Mutations in an antibody Fv modelled against a bacterial nucleoside phosphorylase

This site on bacterial pyrimidine/purine nucleoside phosphorylase poses a mixed chemical problem. Its strands and loops present acidic, basic and aromatic side chains close together, among exposed backbone groups, so a binder must cover nonpolar surface while compensating polar groups for the water they lose.

Target sequence: MNAPSAVSSDEKEGNRSMSQFENVTAVKKANIYFDGKVTSRTVIFADGTKKTLGIMLPGEYEFGTDTKEIMEIQAGELKVLLPGASEWLEINGTGEFTVPAGAKFKLDVRTVTDYCCSYISE

Starting Fv: VH: QVQLVQSGAEVKKPGASVKVSCKGSGYKFKDGYKHWVRQAPGQRLEWIGEIYPRIGEAKYNQKFKGRVTLTVDISASTAYMELSSLRSEDTAVYYCAREVWHGFLRYFIWGQGTLVTVSS VL: DVVMTQSPLSLPVTPGEPASISCRSSQSYLFSNGGHTLNWYLQKPGQSPQLLIYGVKNRASGVPDRFSGSGSGTDFTLKISRVEAEDVGVYYCMQYFLSTITFGQGTKVEIK

In silico complex, binder last:
Amino acid sequence: MNAPSAVSSDEKEGNRSMSQFENVTAVKKANIYFDGKVTSRTVIFADGTKKTLGIMLPGEYEFGTDTKEIMEIQAGELKVLLPGASEWLEINGTGEFTVPAGAKFKLDVRTVTDYCCSYISE
Amino acid sequence: QVQLVQSGAEVKKPGASVKVSCKGSGYKFKDGYKHWVRQAPGQRLEWIGEIYPRIGEAKYNQKFKGRVTLTVDISASTAYMELSSLRSEDTAVYYCAREVWHGFLRYFIWGQGTLVTVSS
Amino acid sequence: DVVMTQSPLSLPVTPGEPASISCRSSQSYLFSNGGHTLNWYLQKPGQSPQLLIYGVKNRASGVPDRFSGSGSGTDFTLKISRVEAEDVGVYYCMQYFLSTITFGQGTKVEIK
């Protein structure tokens, strides 16, 4: 497992590319799914928006969305099958993908994956 | 409250078509897959298909061999199921259902059902 | 195609006593979130199906503690620890399989 600091140390200006959130409310109770294979922690920003920071263990998953979600992969090797797509999107190390509201998508997670999910109201 | 309200009962002759509507309220209609399921008298529940409203993509139980068409009208918050070339064995209660996700788990919230009777 | 088989198909019960309903799939679901697609619904007389248990063991909101789900692989069970009169109806298991959804035959629970 690579340390998160390897990502954040390359950039200096304010919080522009920092790998941390400041001045947020962290919800003490974690979200735990599939007997611990997928977990997350909710953080709430001053403006009321929410993100989750989580871990996915290797496995194949199908997930659904309520709102639009932006998935940032901080570290991991995985494939993603998005709604309407005929081919899987490969992510090796870091990456990002967006899932529309009220959709479902598939993941083939090959390594322990560190992610941040943003929930976007439209 | 989330509600799915379906159109009323229909009586059809063999060979005709029927189009059942399912109006959703209490949530953003284009969010979430809509499913159709039927139950013939004394038979098990039978999945017909699903549609993703945002892009209109539908998938069907192969048993219906292109006799079924699922559509949505987002502006009216309404899903439709059209079944053509009706036969007496198509007599059933037809349900629409909304697929709901709770975390990474999923389940259905059901409409009240629409009885379709096919008789000569 | 995957077949879901329930047992028994008819279950006469005495109020206050336990009941157990079995659901078996013809094929093991191999997705890592596998059995989490297994739900139980109750269809009371004259009504549409209503969710009891989702993801094998999670009770839906408002469902009493007397209902519990368990199982893994191909074998799943719904238990009612103490049957009450309002529990009559047909119980269905349901599972998502890849791009399809399959229901069991139903188990009719009735007061004897």

All structures and effects described here are computed predictions rather than measurements, and real binding may differ. Residues prefixed H: or L: belong to the antibody's heavy or light chain, each numbered sequentially, and unprefixed residues belong to the target. The starting Fv serves as the first lead.

Round 1 introduces H:H102K + H:G103D + L:F31Y, and the modelled interaction gets much stronger. L:Phe31 lay against Glu60 and Tyr61, whereas the tyrosine lies against Glu60 and Glu62, where a ring with a polar hydroxyl may better suit the acidic surroundings. H:Lys102, like the histidine before it, has no lasting contact, and H:Asp103 only grazes Tyr33. These modest changes do not fully explain the gain, and no single mutation can be credited. All three are carried forward.

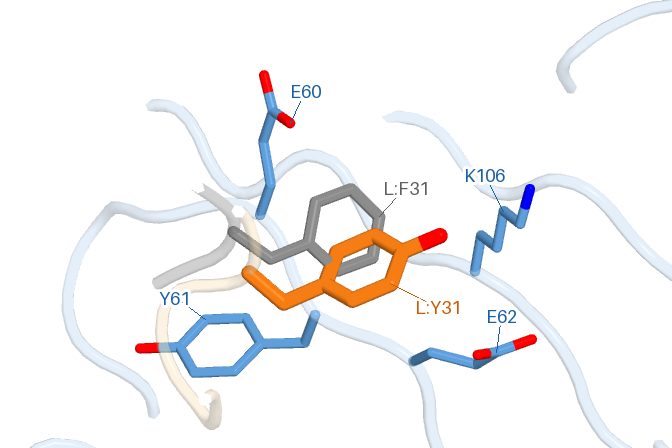
L:F31Y is shown beside Glu60, Tyr61, Glu62 and Lys106, with the old side chain gray, the new one orange and target residues blue. Only one of the repeated predictions is pictured each time, with dashes for its possible hydrogen bonds; only those that persist from model to model count as bonds in the text.

Round 2 tries H:E99K + H:W101S + L:Y31H, which is expected to hurt greatly. The variant cannot be placed reliably on the target, so only the old contacts offer clues. H:Glu99 forms a salt bridge with Lys104, and H:Trp101 covers Glu62, Phe63, Gly64 and Lys104. Reversing that charge and removing the broad indole plausibly undermine the same patch. The current lead is kept.

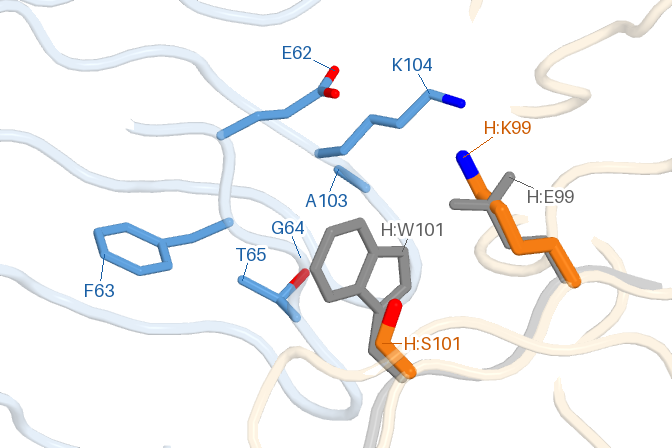
H:W101S + H:E99K is overlaid on the earlier pose, near Glu62, Phe63, Gly64 and Lys104.

With H:W101T + H:R106Y + L:H36R in round 3, the modelled interface deteriorates. H:Thr101 touches Gly64 and hydrogen-bonds to the Thr65 backbone, but lacks the tryptophan's reach to Glu62, Phe63 and Lys104. H:Tyr106 rests against Lys104, removing a close pairing of positive charges at the cost of the arginine's salt bridge to Glu62. L:Arg36 loses the histidine's contact with Phe34. The losses appear to outweigh the gains, and the set is dropped.

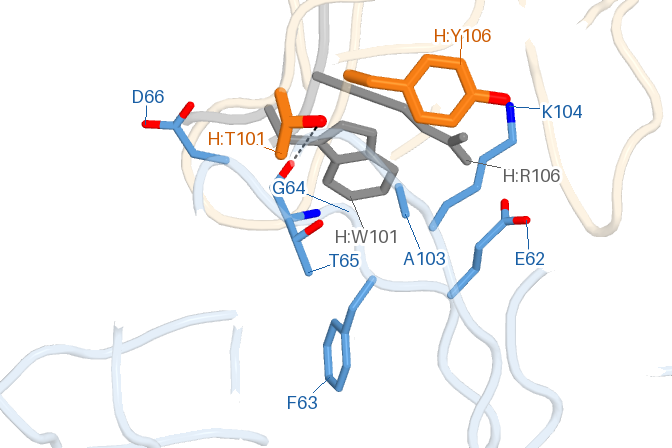
H:W101T + H:R106Y is shown with Glu62, Gly64, Thr65 and Lys104.

Round 4 makes H:E50Q + L:S32L + L:N33E, and the modelled interaction becomes far weaker, with no dependable binding geometry. In the current lead, which stands, H:Glu50 pairs with Lys104, a salt bridge that neutral glutamine cannot form. L:Ser32 and L:Asn33 hydrogen-bond to the backbone of Glu60 and Glu62, respectively. Leucine has no polar side chain to offer there, and a new glutamate may be repelled by this acidic strand.

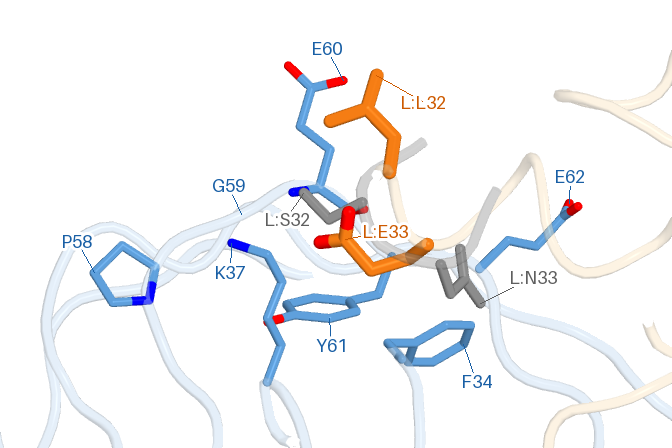
L:N33E + L:S32L is shown with Phe34, Lys37, Glu60, Tyr61 and Glu62.

The round 5 combination, H:I55L + H:W101T + L:H36R, is expected to hurt. H:Leu55 preserves the contact with Pro83, but threonine again covers less of the strand than tryptophan, and L:Arg36 again lets go of Phe34. New backbone hydrogen bonds from L:Gly34 to Glu60 and Glu62 apparently do not compensate. The two mutations shared with round 3 are the likely cause, though their effects cannot be separated. Nothing is retained.

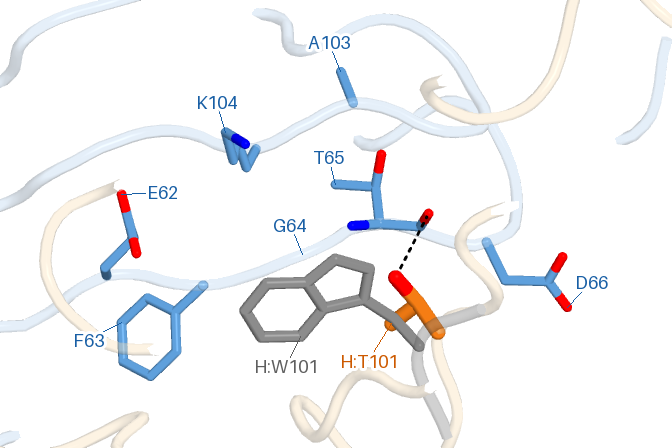
H:W101T is shown beside the target segment from Glu62 to Asp66, with Ala103 and Lys104.

In round 6, H:Y52A + H:I55N + L:S32E makes the modelled interface deteriorate sharply. Alanine gives up the tyrosine's packing against Pro83, Gly102 and Ala103, and H:Asn55 also loses Pro83. L:Glu32 exchanges the serine's hydrogen bonds to Glu60 for a position near the like-charged Glu62, and the antibody shifts on the target. Lost packing and added repulsion probably both contribute, and the variant is set aside.

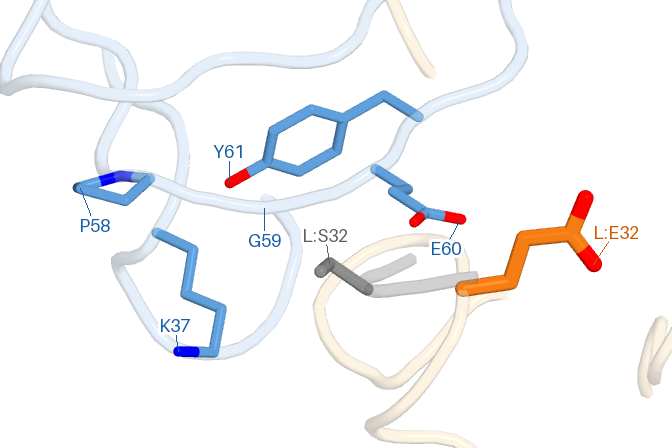
L:S32E is shown with Lys37, Pro58, Gly59, Glu60 and Tyr61.

Round 7 tests H:Y33L + H:I55P + H:R106N and gives a much weaker modelled interaction. No trustworthy arrangement emerges. H:Tyr33 ordinarily lies against Ala103 and Lys104, and leucine may not reproduce its flat surface. Asparagine cannot maintain the salt bridge to Glu62, while proline could distort the second heavy-chain loop. The current lead is unchanged.

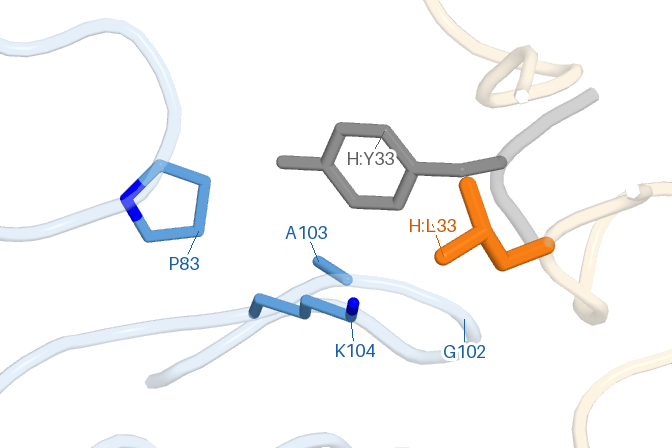
H:Y33L is shown with Pro83, Gly102, Ala103 and Lys104.

Round 8 brings H:Y52N + H:F104N + H:R106N, and the modelled interaction gets weaker. H:Asn52 merely brushes Pro83. H:Asn104 still meets Tyr33 and Phe63 but no longer Phe34 or Val38, and H:Asn106 finds no steady partner. Nearby, L:Asn33 loses its hold on Phe34, Tyr61 and Glu62. Small amides seem poor substitutes for the rings and the long cation, and none is adopted.

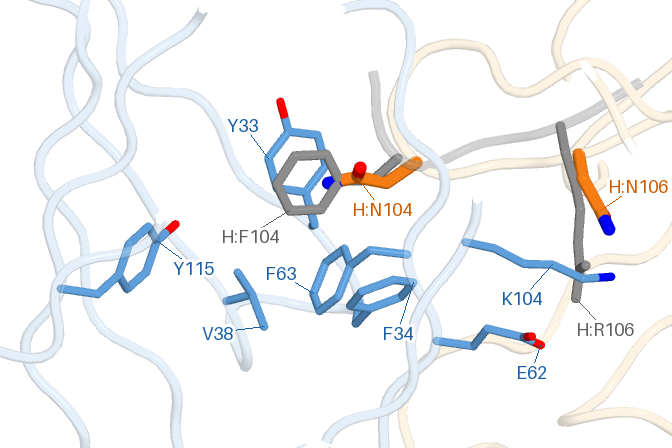
H:F104N + H:R106N is shown with Tyr33, Phe34, Val38, Glu62, Phe63 and Lys104.

Round 9 introduces H:L105F + L:G34P + L:F97D, and the modelled interface improves. None of these positions previously had a steady contact. Now H:Phe105 rests on Phe34, while L:Pro34 fits against Phe34, Tyr61 and Phe63 and forms a backbone hydrogen bond with Glu62. Both rings plausibly suit this aromatic patch, and proline may also stiffen its loop. L:Ser32 and L:Asn33 gain hydrogen bonds to Lys37 as L:Asn33 and L:His36 leave Phe34. L:Asp97 has no lasting contact, so its contribution is unclear. All three mutations join the current lead.

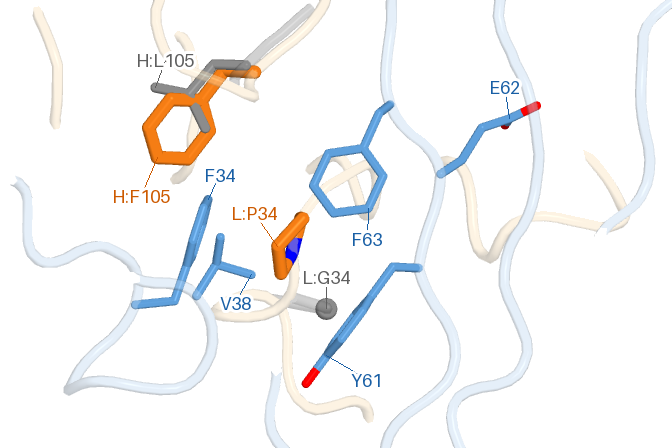
L:G34P + H:L105F is shown with Phe34, Tyr61, Glu62 and Phe63, with the old binder overlaid on the new pose.

Round 10 applies H:D31Y + H:G32R + H:W101T, a set expected to hurt substantially. The antibody moves, and the first two positions lose their contacts with Gly102, including the glycine's backbone hydrogen bond. H:Tyr31 instead reaches Ala101 and Glu122, H:Arg32 forms a salt bridge with Asp66, and H:Thr101 also settles by Asp66. H:Phe105 comes away from Phe34. The new polar contacts seem unable to repay the lost fit, and the set is discarded.

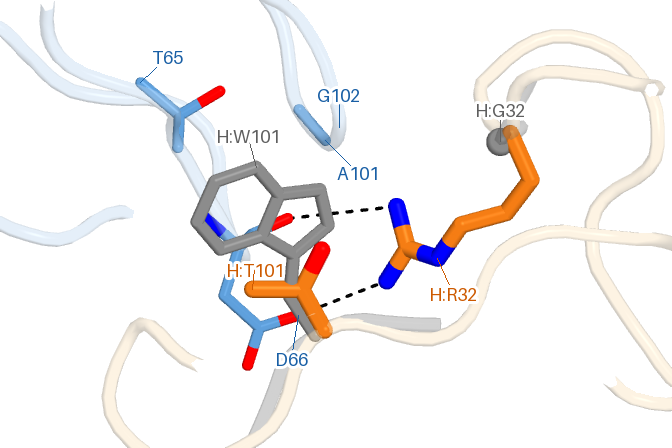
H:W101T + H:G32R is shown with Thr65, Asp66, Ala101 and Gly102, with the old binder overlaid on the new pose.

After H:D31Y + H:I55L + L:L98F in round 11, the modelled interaction is far weaker, and the antibody's placement is uncertain. In the current lead, L:Leu98 nestles against Glu60, Tyr61 and Glu62 while its backbone hydrogen-bonds to Lys106, and H:Asp31 touches Gly102. Bulkier rings could crowd either site, whereas H:Ile55 has only a glancing contact to lose. The mutations are not kept.

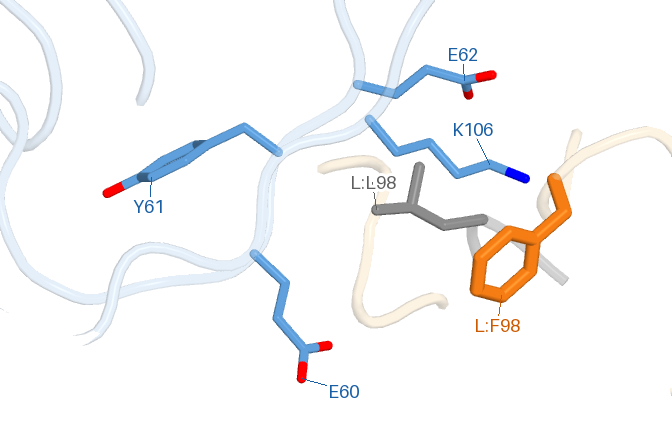
L:L98F is shown with Glu60, Tyr61, Glu62 and Lys106.

Round 12 combines H:D31Y + H:W101T + L:L98F, and the modelled interface deteriorates severely. Again there is no reliable geometry to inspect. The possible crowding of round 11 now accompanies removal of the indole that spans Glu62 and Lys104, and any of these changes could be responsible. The current lead stays.

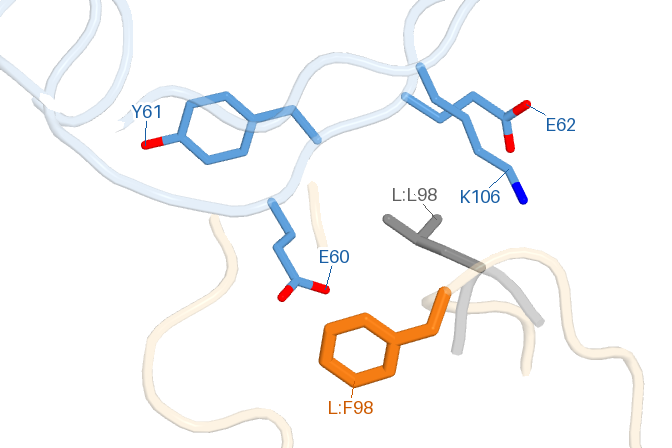
L:L98F is overlaid on the earlier pose, beside Glu60, Tyr61, Glu62 and Lys106.

In round 13, H:E57A + H:W101T + L:L98F greatly weakens the modelled interaction. Alanine loses the glutamate's hydrogen bond to the Gly84 backbone. The antibody is displaced, with H:Thr101 beside Asp66 and L:Phe98 against Glu62, Lys104 and Lys106, away from Glu60 and Tyr61. This suggests that the pair shared with round 12 fits poorly even without H:D31Y, although H:E57A may contribute. The variant is not pursued.

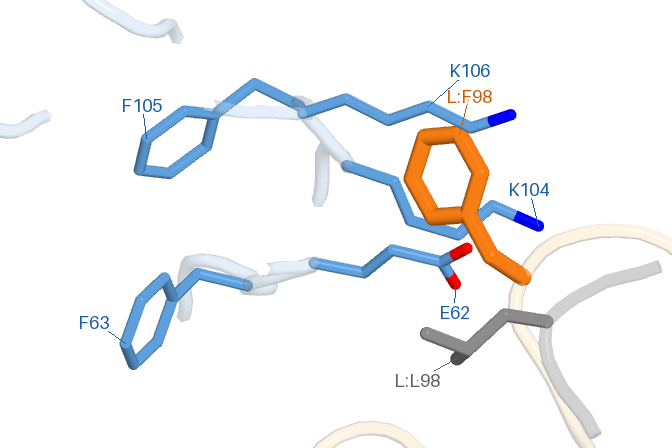
L:L98F is shown with Glu62, Lys104 and Lys106, with the old binder overlaid on the new pose.

Round 14 examines H:G32A + H:E50D + H:D103S, which is expected to hurt badly. The prediction settles on no convincing arrangement. An added methyl group could disturb the backbone pairing of H:Gly32 with Gly102, and aspartate may be too short to reach Lys104 despite keeping the charge. H:Asp103 only skims Phe34, so contacts say little about its replacement. None of the three is kept.

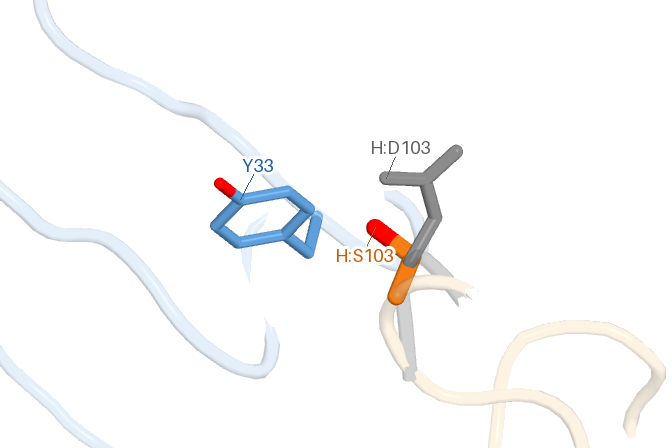
H:D103S is overlaid on the earlier pose, beside the target's Tyr33.

The best design overall is that of round 9, carrying H:H102K + H:G103D + H:L105F + L:F31Y + L:G34P + L:F97D. Its modelled interaction is much stronger than that of the starting Fv, although the interface is predicted with only moderate confidence.

Final Fv: VH: QVQLVQSGAEVKKPGASVKVSCKGSGYKFKDGYKHWVRQAPGQRLEWIGEIYPRIGEAKYNQKFKGRVTLTVDISASTAYMELSSLRSEDTAVYYCAREVWKDFFRYFIWGQGTLVTVSS VL: DVVMTQSPLSLPVTPGEPASISCRSSQSYLYSNPGHTLNWYLQKPGQSPQLLIYGVKNRASGVPDRFSGSGSGTDFTLKISRVEAEDVGVYYCMQYDLSTITFGQGTKVEIK

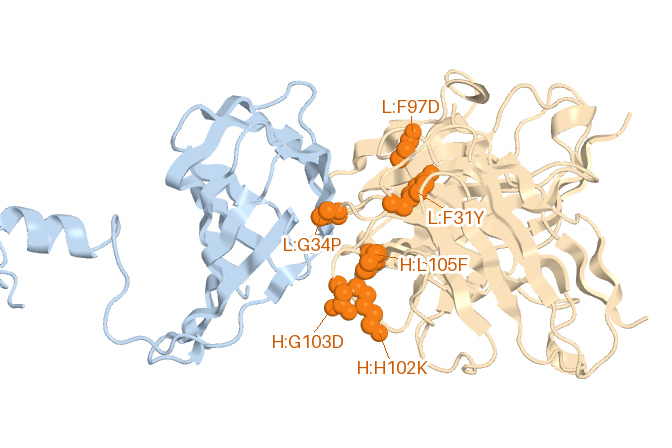
The whole final complex is shown with the target pale blue, the binder pale orange and side chains that differ from the start as orange spheres.

Because mutations always come in groups, preferences at single positions remain inferences. The predictions favor glutamates at H:50 and H:99 to pair with Lys104, and arginine at H:106 to pair with Glu62. Around these charges they favor broad aromatic side chains: H:Trp101 across Glu62 to Gly64, H:Tyr33 by Ala103 and Lys104, and H:Tyr52 by Pro83. The patch around Phe34 appears best served by nonpolar rings, supplied by H:Phe104, H:Phe105 and L:Pro34. Where the chains approach closely, the predictions favor glycine at H:32, small neutral hydrogen-bonding residues at L:32 and L:33, and leucine at L:98. They disfavor shrinking the aromatic contacts, altering the salt-bridge partners, placing acids at L:32 or L:33, and adding bulk at H:31, H:32 or L:98.